# Tuning a minibinder against a RusA family endonuclease

The target was a RusA family crossover junction endodeoxyribonuclease from Oxalobacteraceae.

Target sequence: MITLTLPIPPTINHYYGQRPRGGQYIKPAGIAFRVAVAEIVAAAQVEPLLGRVSLFAAIHPADRRRQDIDNRAKSLQDALTAAGVWLDDEQIDELHLVRREVVRRGLVRIVITEMKEAA

Starting minibinder sequence: QETAKEKLERYREAFRETGNYYYLFLAFETFNTELPELLEADEFAAMTGYLESTTFDDPDEFFELIIAAA

Backbone model:
């Protein structure tokens, strides 16, 4: 099992943009988050998980504005994938999101577990 | 009122009985919200650094570590 505290993920609209002729690109906020997550994961010396994965995330917003609980989830998953925590986010069988109290500048606290087969 | 240690022991027991990964998440939350009041700031920072640089193959090792600190 892996435990991490990360910066608040950007919303998906601030992570990805669309090219006029099709295709996605990563916006500056997405690049910054992706780099920060890669640095934290590298410092944690995490080897890629190869099995099925459970991801629990406590989202601590930066302010009291209304925000959908799931608008940051894809950004989080994509940054963790890019950092090499797993090979593909298709490996995620269980996703648990909770909103918690506001924290200055925001953060997310995560627990990642490689799932065991039922005995 | 349930102490941080009692809460963590209850989560460990519930995890052992059910295998539900939710109890690992609750334990990590308890560590981050309640142990800062119980530990010196440098002890909490050192323990946070260890937890976030360690992959636990056995969740019981994770529980034992934070319960001992609580």
């Amino acid at each position: 099992m892996i435990t991490l505290t990360l910066p608040i993920p950007p919303t998906i609209n601030h992570y990805y943009g669309q090219r006029p002729r099709g295709g996605q690109y990563i916006k500056p906020a997405g690049i910054a988050f992706r780099v920060a997550v890669a640095e934290i994961v590298a410092a944690a010396q995490v080897e890629p998980l190869l099995g099925r994965v459970s991801l629990f995330a406590a989202i601590h917003p930066a302010d009291r504005r209304r925000q959908d609980i799931d608008n940051r989830a894809k950004s989080l998953q994509d940054a963790l994938t890019a950092a090499g925590v797993w090979l593909d986010d298709e490996q995620i069988d269980e996703l648990h999101l909770v909103r918690r109290e506001v924290v200055r500048r925001g953060l997310v606290r995560i627990v990642i577990t490689e799932m065991k087969e039922a005995a | 009122q349930e102490t941080a240690k009692e809460k963590l022991e209850r989560y460990r027991e519930a995890f052992r009985e059910t295998g539900n990964y939710y109890y690992l998440f609750l334990a990590f939350e308890t560590f981050n919200t309640e142990l800062p009041e119980l530990l010196e700031a440098d002890e909490f920072a050192a323990m946070t650094g260890y937890l976030e640089s360690t992959t636990f193959d056995d969740p019981d090792e994770f529980f034992e570590l934070i319960i001992a600190a609580a």

Every structure and outcome described here was predicted by computer, and none was measured in an assay.

## Around the target's N-terminal strand

The first variant changed the binder's Y to R at position 22 and E to M at position 52. Y22, in helix 2, had rested against target F56 and H96. E52, in helix 3, had touched target L4 and T5, hydrogen bonding to T5's backbone and side chain. The variant ranked far lower than the starting design, which remained the template, meaning the best design so far. It could not be placed reliably on the target, and the two mutations' effects could not be separated.

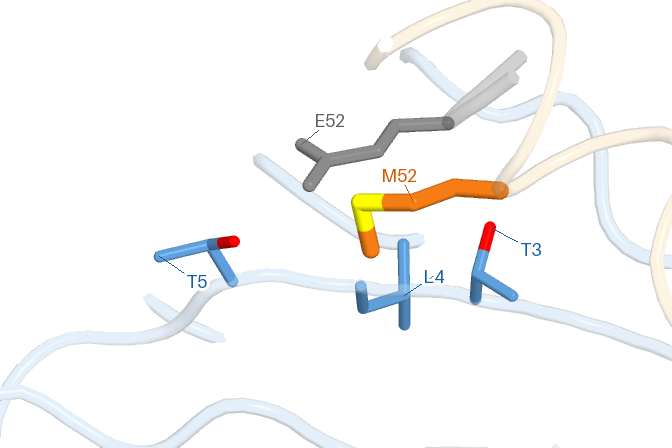
E to M at position 52, laid onto the template's pose, with the old side chain gray, the new one orange and target T3, L4 and T5 blue. Here and below, any dashes link polar atoms that lie close in one sampled model; a bond that most other predictions lack is treated as absent in the text.

Next came F to D at position 56, in a binder loop. This phenylalanine had lain against target M1, with a hydrogen bond joining their backbones. The mutation was predicted to weaken binding greatly, and no convincing complex emerged. Aspartate could in principle make the same backbone bond, so trading a hydrophobic ring for a charge was the likelier problem.

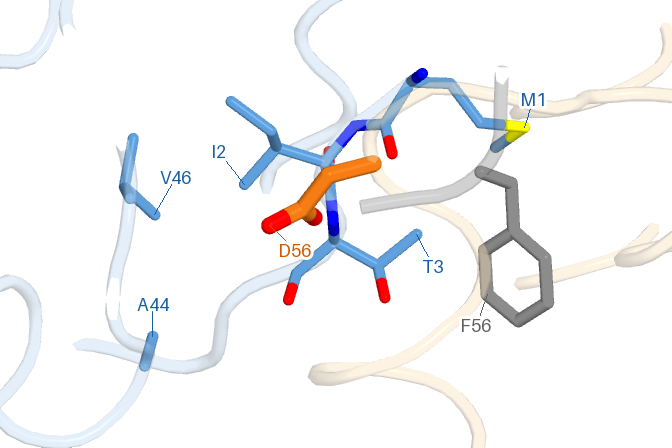
F to D at binder position 56, overlaid on the template's pose near target M1, I2, T3, A44 and V46.

In helix 2, N to F at position 32 replaced a small polar residue that touched target R109. The variant ranked lower. The ring still met R109, so the contacts offered no clear explanation.

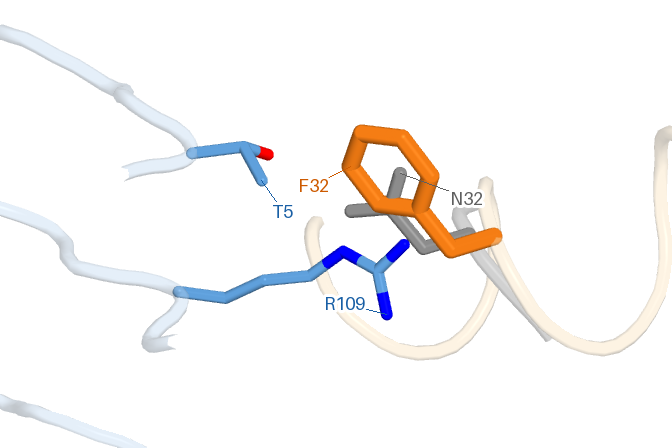
N to F at position 32, beside target T5 and R109.

## Near the target's C-terminal strand

One variant paired F to Y at position 15 with Y to G at position 21. F15, in helix 1, had no lasting contact with the target. Y21, in helix 2, had covered target S54, F56, T113 and M115 and hydrogen bonded to the backbone of K116. The modelled interface improved, and both mutations entered the template. Y15 only grazed target K116, and G21 only brushed target F56 and T113, while binder E52 gained contact with target T3. Removing the bulky tyrosine may have let the binder settle better elsewhere, though neither mutation was tested alone.

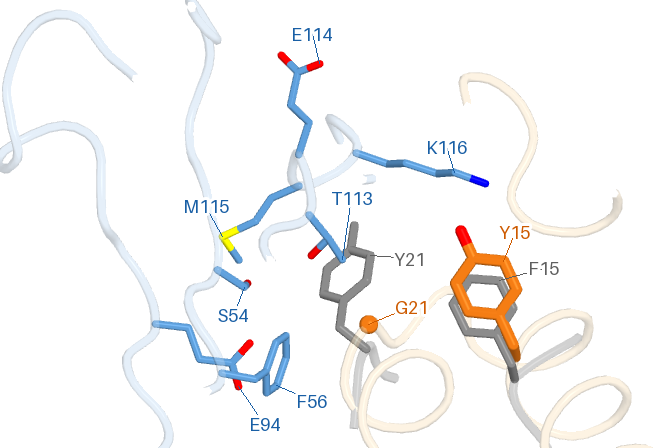
Y to G at position 21 and F to Y at position 15, with target residues including S54, F56, T113, M115 and K116.

Further along helix 2, L to Y at position 24 enlarged a side chain that leaned on target M1. This variant ranked far below the new template. The tyrosine reached target T113 as well as M1, but binder E52 lost its contact with target T3. The ring may have been too large for the space, nudging the binder out of position.

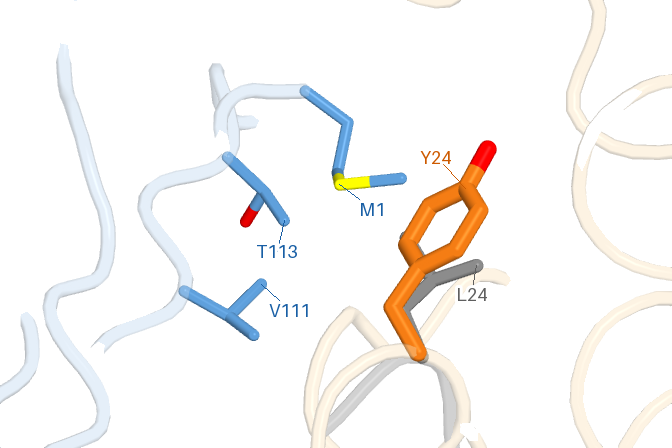
L to Y at position 24, among target M1, V111 and T113.

## Along target T3, L4 and T5

The mutation E to V at position 52 removed a glutamate that ran along target T3, L4 and T5 and hydrogen bonded to T5. The modelled interface deteriorated sharply. Valine made only glancing contact with target T3, L4 and A44, probably lacking both the reach and the polar tip that engaged T5.

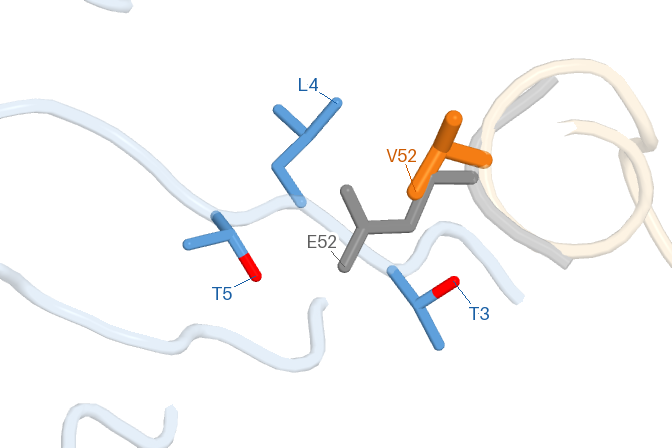
E to V at position 52, facing target T3, L4 and T5.

In helix 2, F to Y at position 28 added a hydroxyl to a ring that sat against target T3, I110 and V111. This was predicted to strengthen binding, and the variant became the template. Y28 kept those contacts, reached target R109, and hydrogen bonded to T5 and the backbone of L4, although binder E52 gave up its bond to T5's backbone. The hydroxyl apparently satisfied polar groups along the strand while preserving the ring's hydrophobic fit.

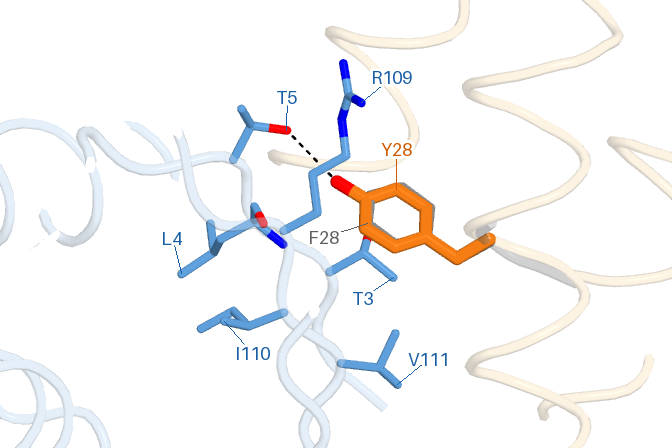
F to Y at position 28, with target T3, L4, T5, R109, I110 and V111.

## The rim near target R109

Another variant combined T to D at position 33, in helix 2, with G to A at position 49, in helix 3. Neither original residue had touched the target consistently. The ranking hardly moved, and the template was kept. Binder Y28 picked up contact with target L4, but the new side chains stayed off the target, which probably explained their small effect.

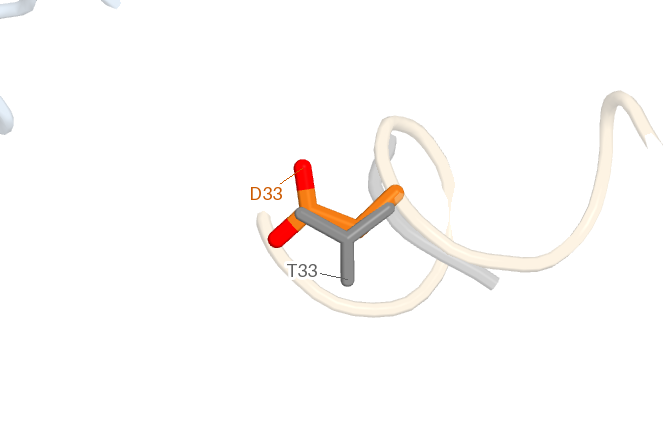
T to D at position 33, with no target residue near enough to draw.

The mutation N to F at position 32 returned alongside E to S at position 40. In this template N32 both touched and hydrogen bonded to target R109, while E40, in a loop, had no regular target partner. Predicted binding was essentially unchanged, and neither mutation was adopted. F32 met R109 without the hydrogen bond. Perhaps in compensation, binder F25 reached target H96 and binder E52 regained its bond to the backbone of target T5.

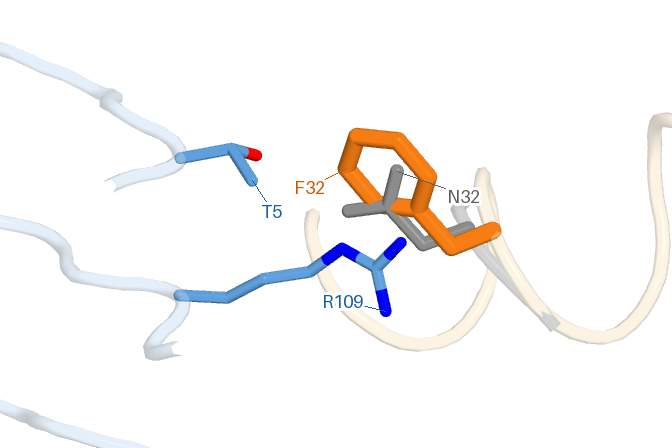
N to F at position 32, shown with target T5 and R109.

## Where helix 3 met the target

An aromatic ring replaced glutamate with E to F at position 52. E52 had contacted target T3 and L4 and hydrogen bonded to T5. The variant ranked far lower. F52 touched target T3, L4 and R109 and formed a backbone bond with T5, but the whole binder shifted. Binder L24 and Y28 found new contacts, whereas Y22 left target F56 and F25 left target A57 and A58. Accommodating the ring seemed to cost helix 2 its original seating.

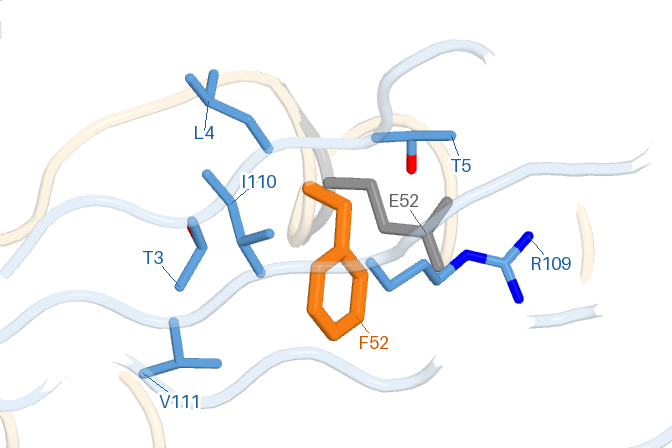
E to F at position 52, with the old binder laid onto the new pose near target T3, L4, T5 and R109.

Next door, L to N at position 51 altered a residue whose backbone hydrogen bonded to target T3. Predicted binding weakened severely. N51 had no persistent target contact, and binder E52 lost its hold on target L4 and T5. Instead, binder Y50 bonded to target T3, while binder S53 and Y28 touched L4. Leucine's side chain may have braced this part of the binder, keeping its backbone aligned with the strand.

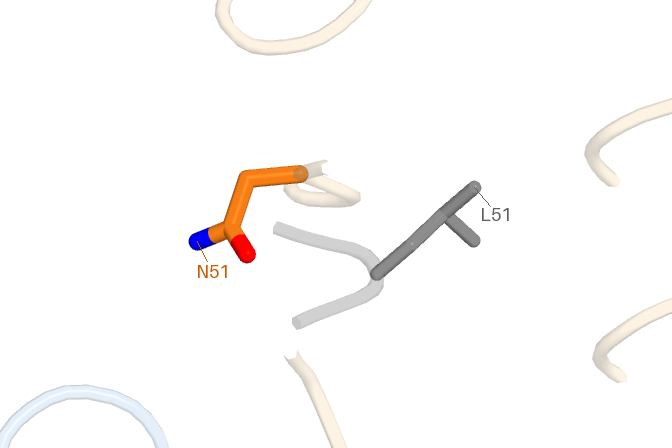
L to N at position 51, with the old binder laid onto the new pose and no target residue close enough to show.

## The flanks at target R109 and M1

The mutation N to F at position 32 was then made alone, again removing the asparagine that hydrogen bonded to target R109. It ranked about level with the template and was not kept. The contact changes matched those of the version carrying S40, suggesting that serine had mattered little. The same mutation had lowered the starting design's rank, so its effect appeared to depend on the surrounding sequence.

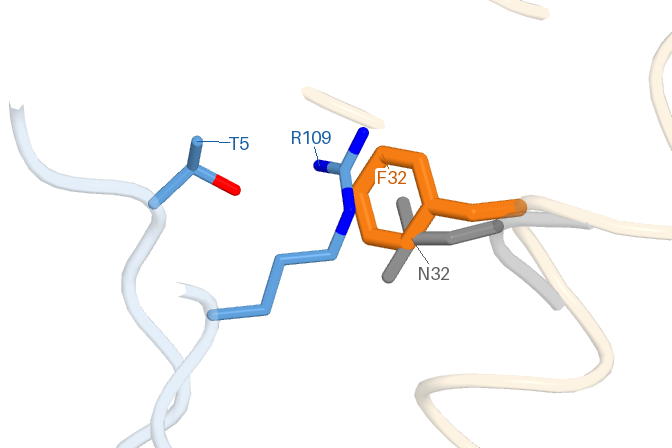
N to F at position 32, next to target T5 and R109.

In helix 4, P to V at position 59 replaced a proline that only skimmed target M1. The modelled interface was about as good as before, and the template stood. Valine made fuller contact with M1, but binder F56 stopped packing there, so one hydrophobic contact probably just replaced another.

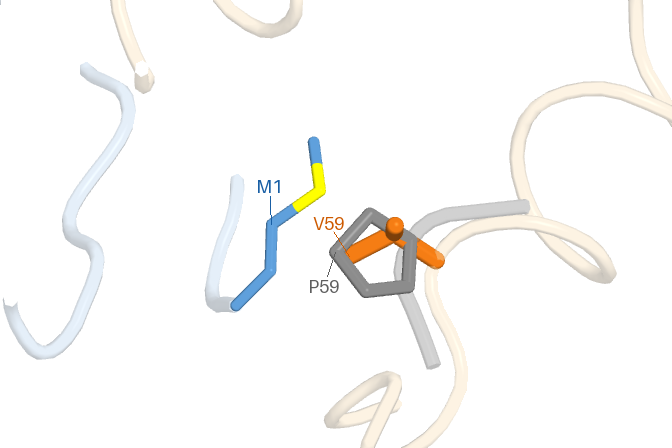
P to V at position 59, beside target M1.

## Across the target's sheet

A double variant joined L to Y at position 24 with E to A at position 29. L24 had touched target M1, and E29, also in helix 2, had formed a salt bridge with target R100. It ranked far lower, and no dependable binding arrangement was found. Y24 alone had already been very costly in an earlier template, so the price of losing the salt bridge remained unknown.

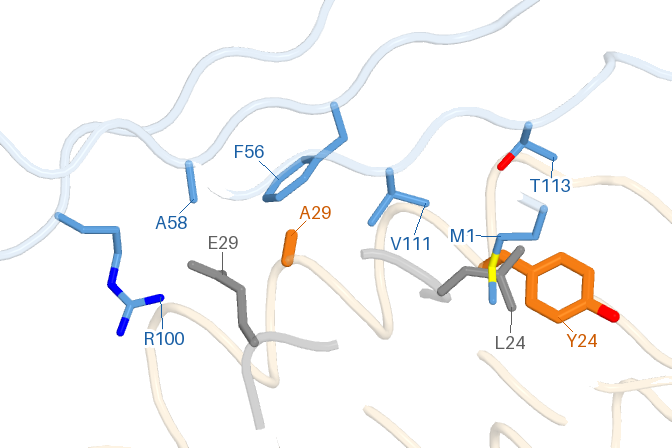
L to Y at position 24 and E to A at position 29, with target residues including M1, R100 and T113.

With N to Q at position 32, the amide that hydrogen bonded to target R109 moved one carbon further out. The modelled interface deteriorated. Q32 touched R109 without that bond, and binder Y28 lost its bond to the backbone of target L4 and its contacts with R109 and I110. Since the larger phenylalanine was tolerated in this template, disturbance of Y28 was a more plausible cause than size alone.

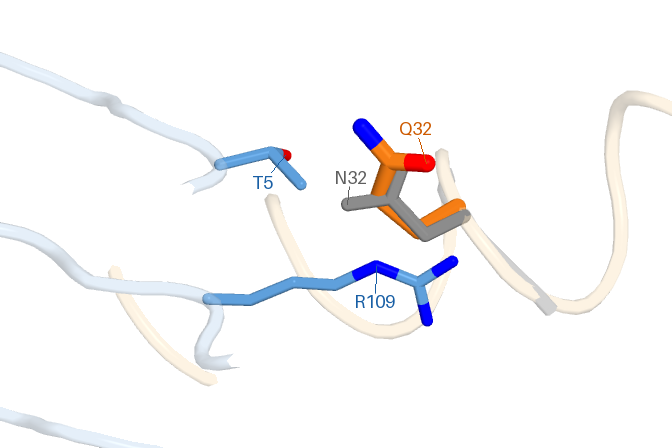
N to Q at position 32, near target T5 and R109.

Another pairing was E to I at position 52 with F to V at position 62. E52 had engaged target T3, L4 and T5, and F62, in helix 4, had rested on target M1. Together the mutations were predicted to weaken binding drastically, leaving the binder's placement uncertain. That fitted the other hydrophobic replacements of E52, although shrinking F62 could also have contributed.

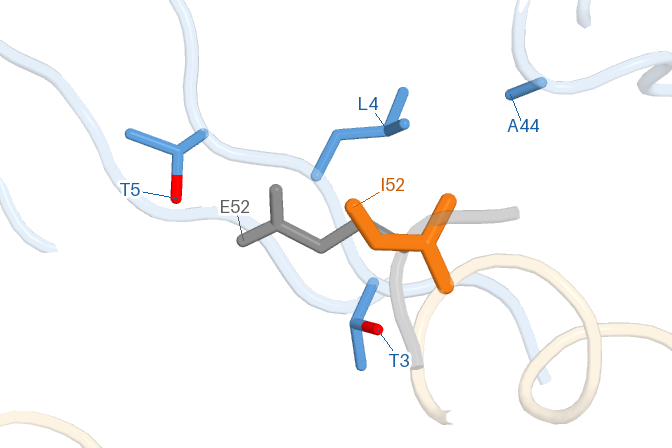
E to I at position 52, superimposed on the template's pose beside target T3, L4, T5 and A44.

In helix 2, F to W at position 25 came with E to Q at position 29. F25 had nestled among target F56, A57, A58, V98 and V111, while E29 paired with target R100. The variant fell far down the ranking. W25 exchanged target V98 for H96, Q29 made a hydrogen bond in place of the salt bridge, and binder Y28 lost its bond to target T5. The larger ring, the missing charge or both may have been responsible.

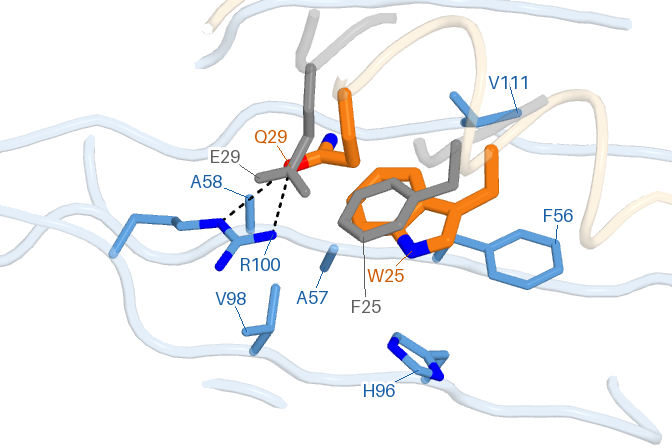
F to W at position 25 and E to Q at position 29, with target F56, A57, A58, H96, V98, R100 and V111.

## The whole interface

The best design carried F to Y at position 15, Y to G at position 21 and F to Y at position 28. It ranked higher than the start, and its interface was predicted with confidence.

Final sequence: QETAKEKLERYREAYRETGNGYYLFLAYETFNTELPELLEADEFAAMTGYLESTTFDDPDEFFELIIAAA

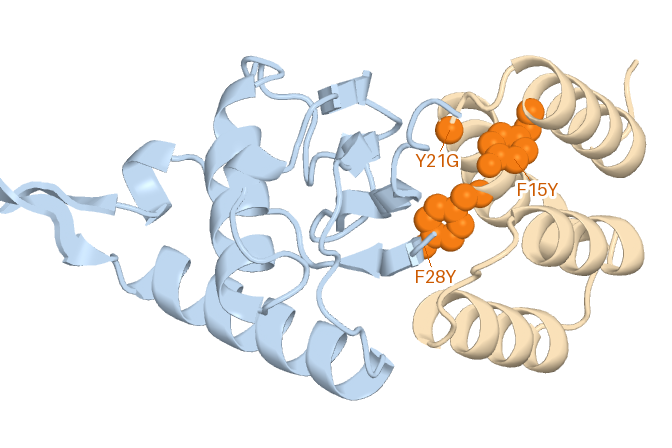
The final complex, with the target pale blue, the binder pale orange and the side chains that differ from the start as orange spheres.

The predictions favored a binder that laid helix 2 across the target's hydrophobic strands, with F25 at the center, Y22 against target F56 and acidic E29 opposite target R100, though none of these was mutated alone. The clearest preference was for tyrosine over phenylalanine at position 28, where the ring covered the target's surface and the hydroxyl reached target L4 and T5. Along that same strand, the models favored leucine at binder position 51 and a long, polar glutamate at 52. Around target M1 they favored hydrophobic partners, supplied by binder L24, F56 and F62. Glycine at position 21 was favored in combination with tyrosine at 15.

The predictions disfavored hydrophobic replacements at binder position 52, asparagine at 51, aspartate at 56, tyrosine at 24, glutamine at 32, and W25 together with Q29. Phenylalanine at 32 was neutral at best, and the mutations tried at 33, 40, 49 and 59 made little difference. New contacts generally brought no predicted benefit when they loosened the binder's hold on the target's N-terminal strand or unseated helix 2.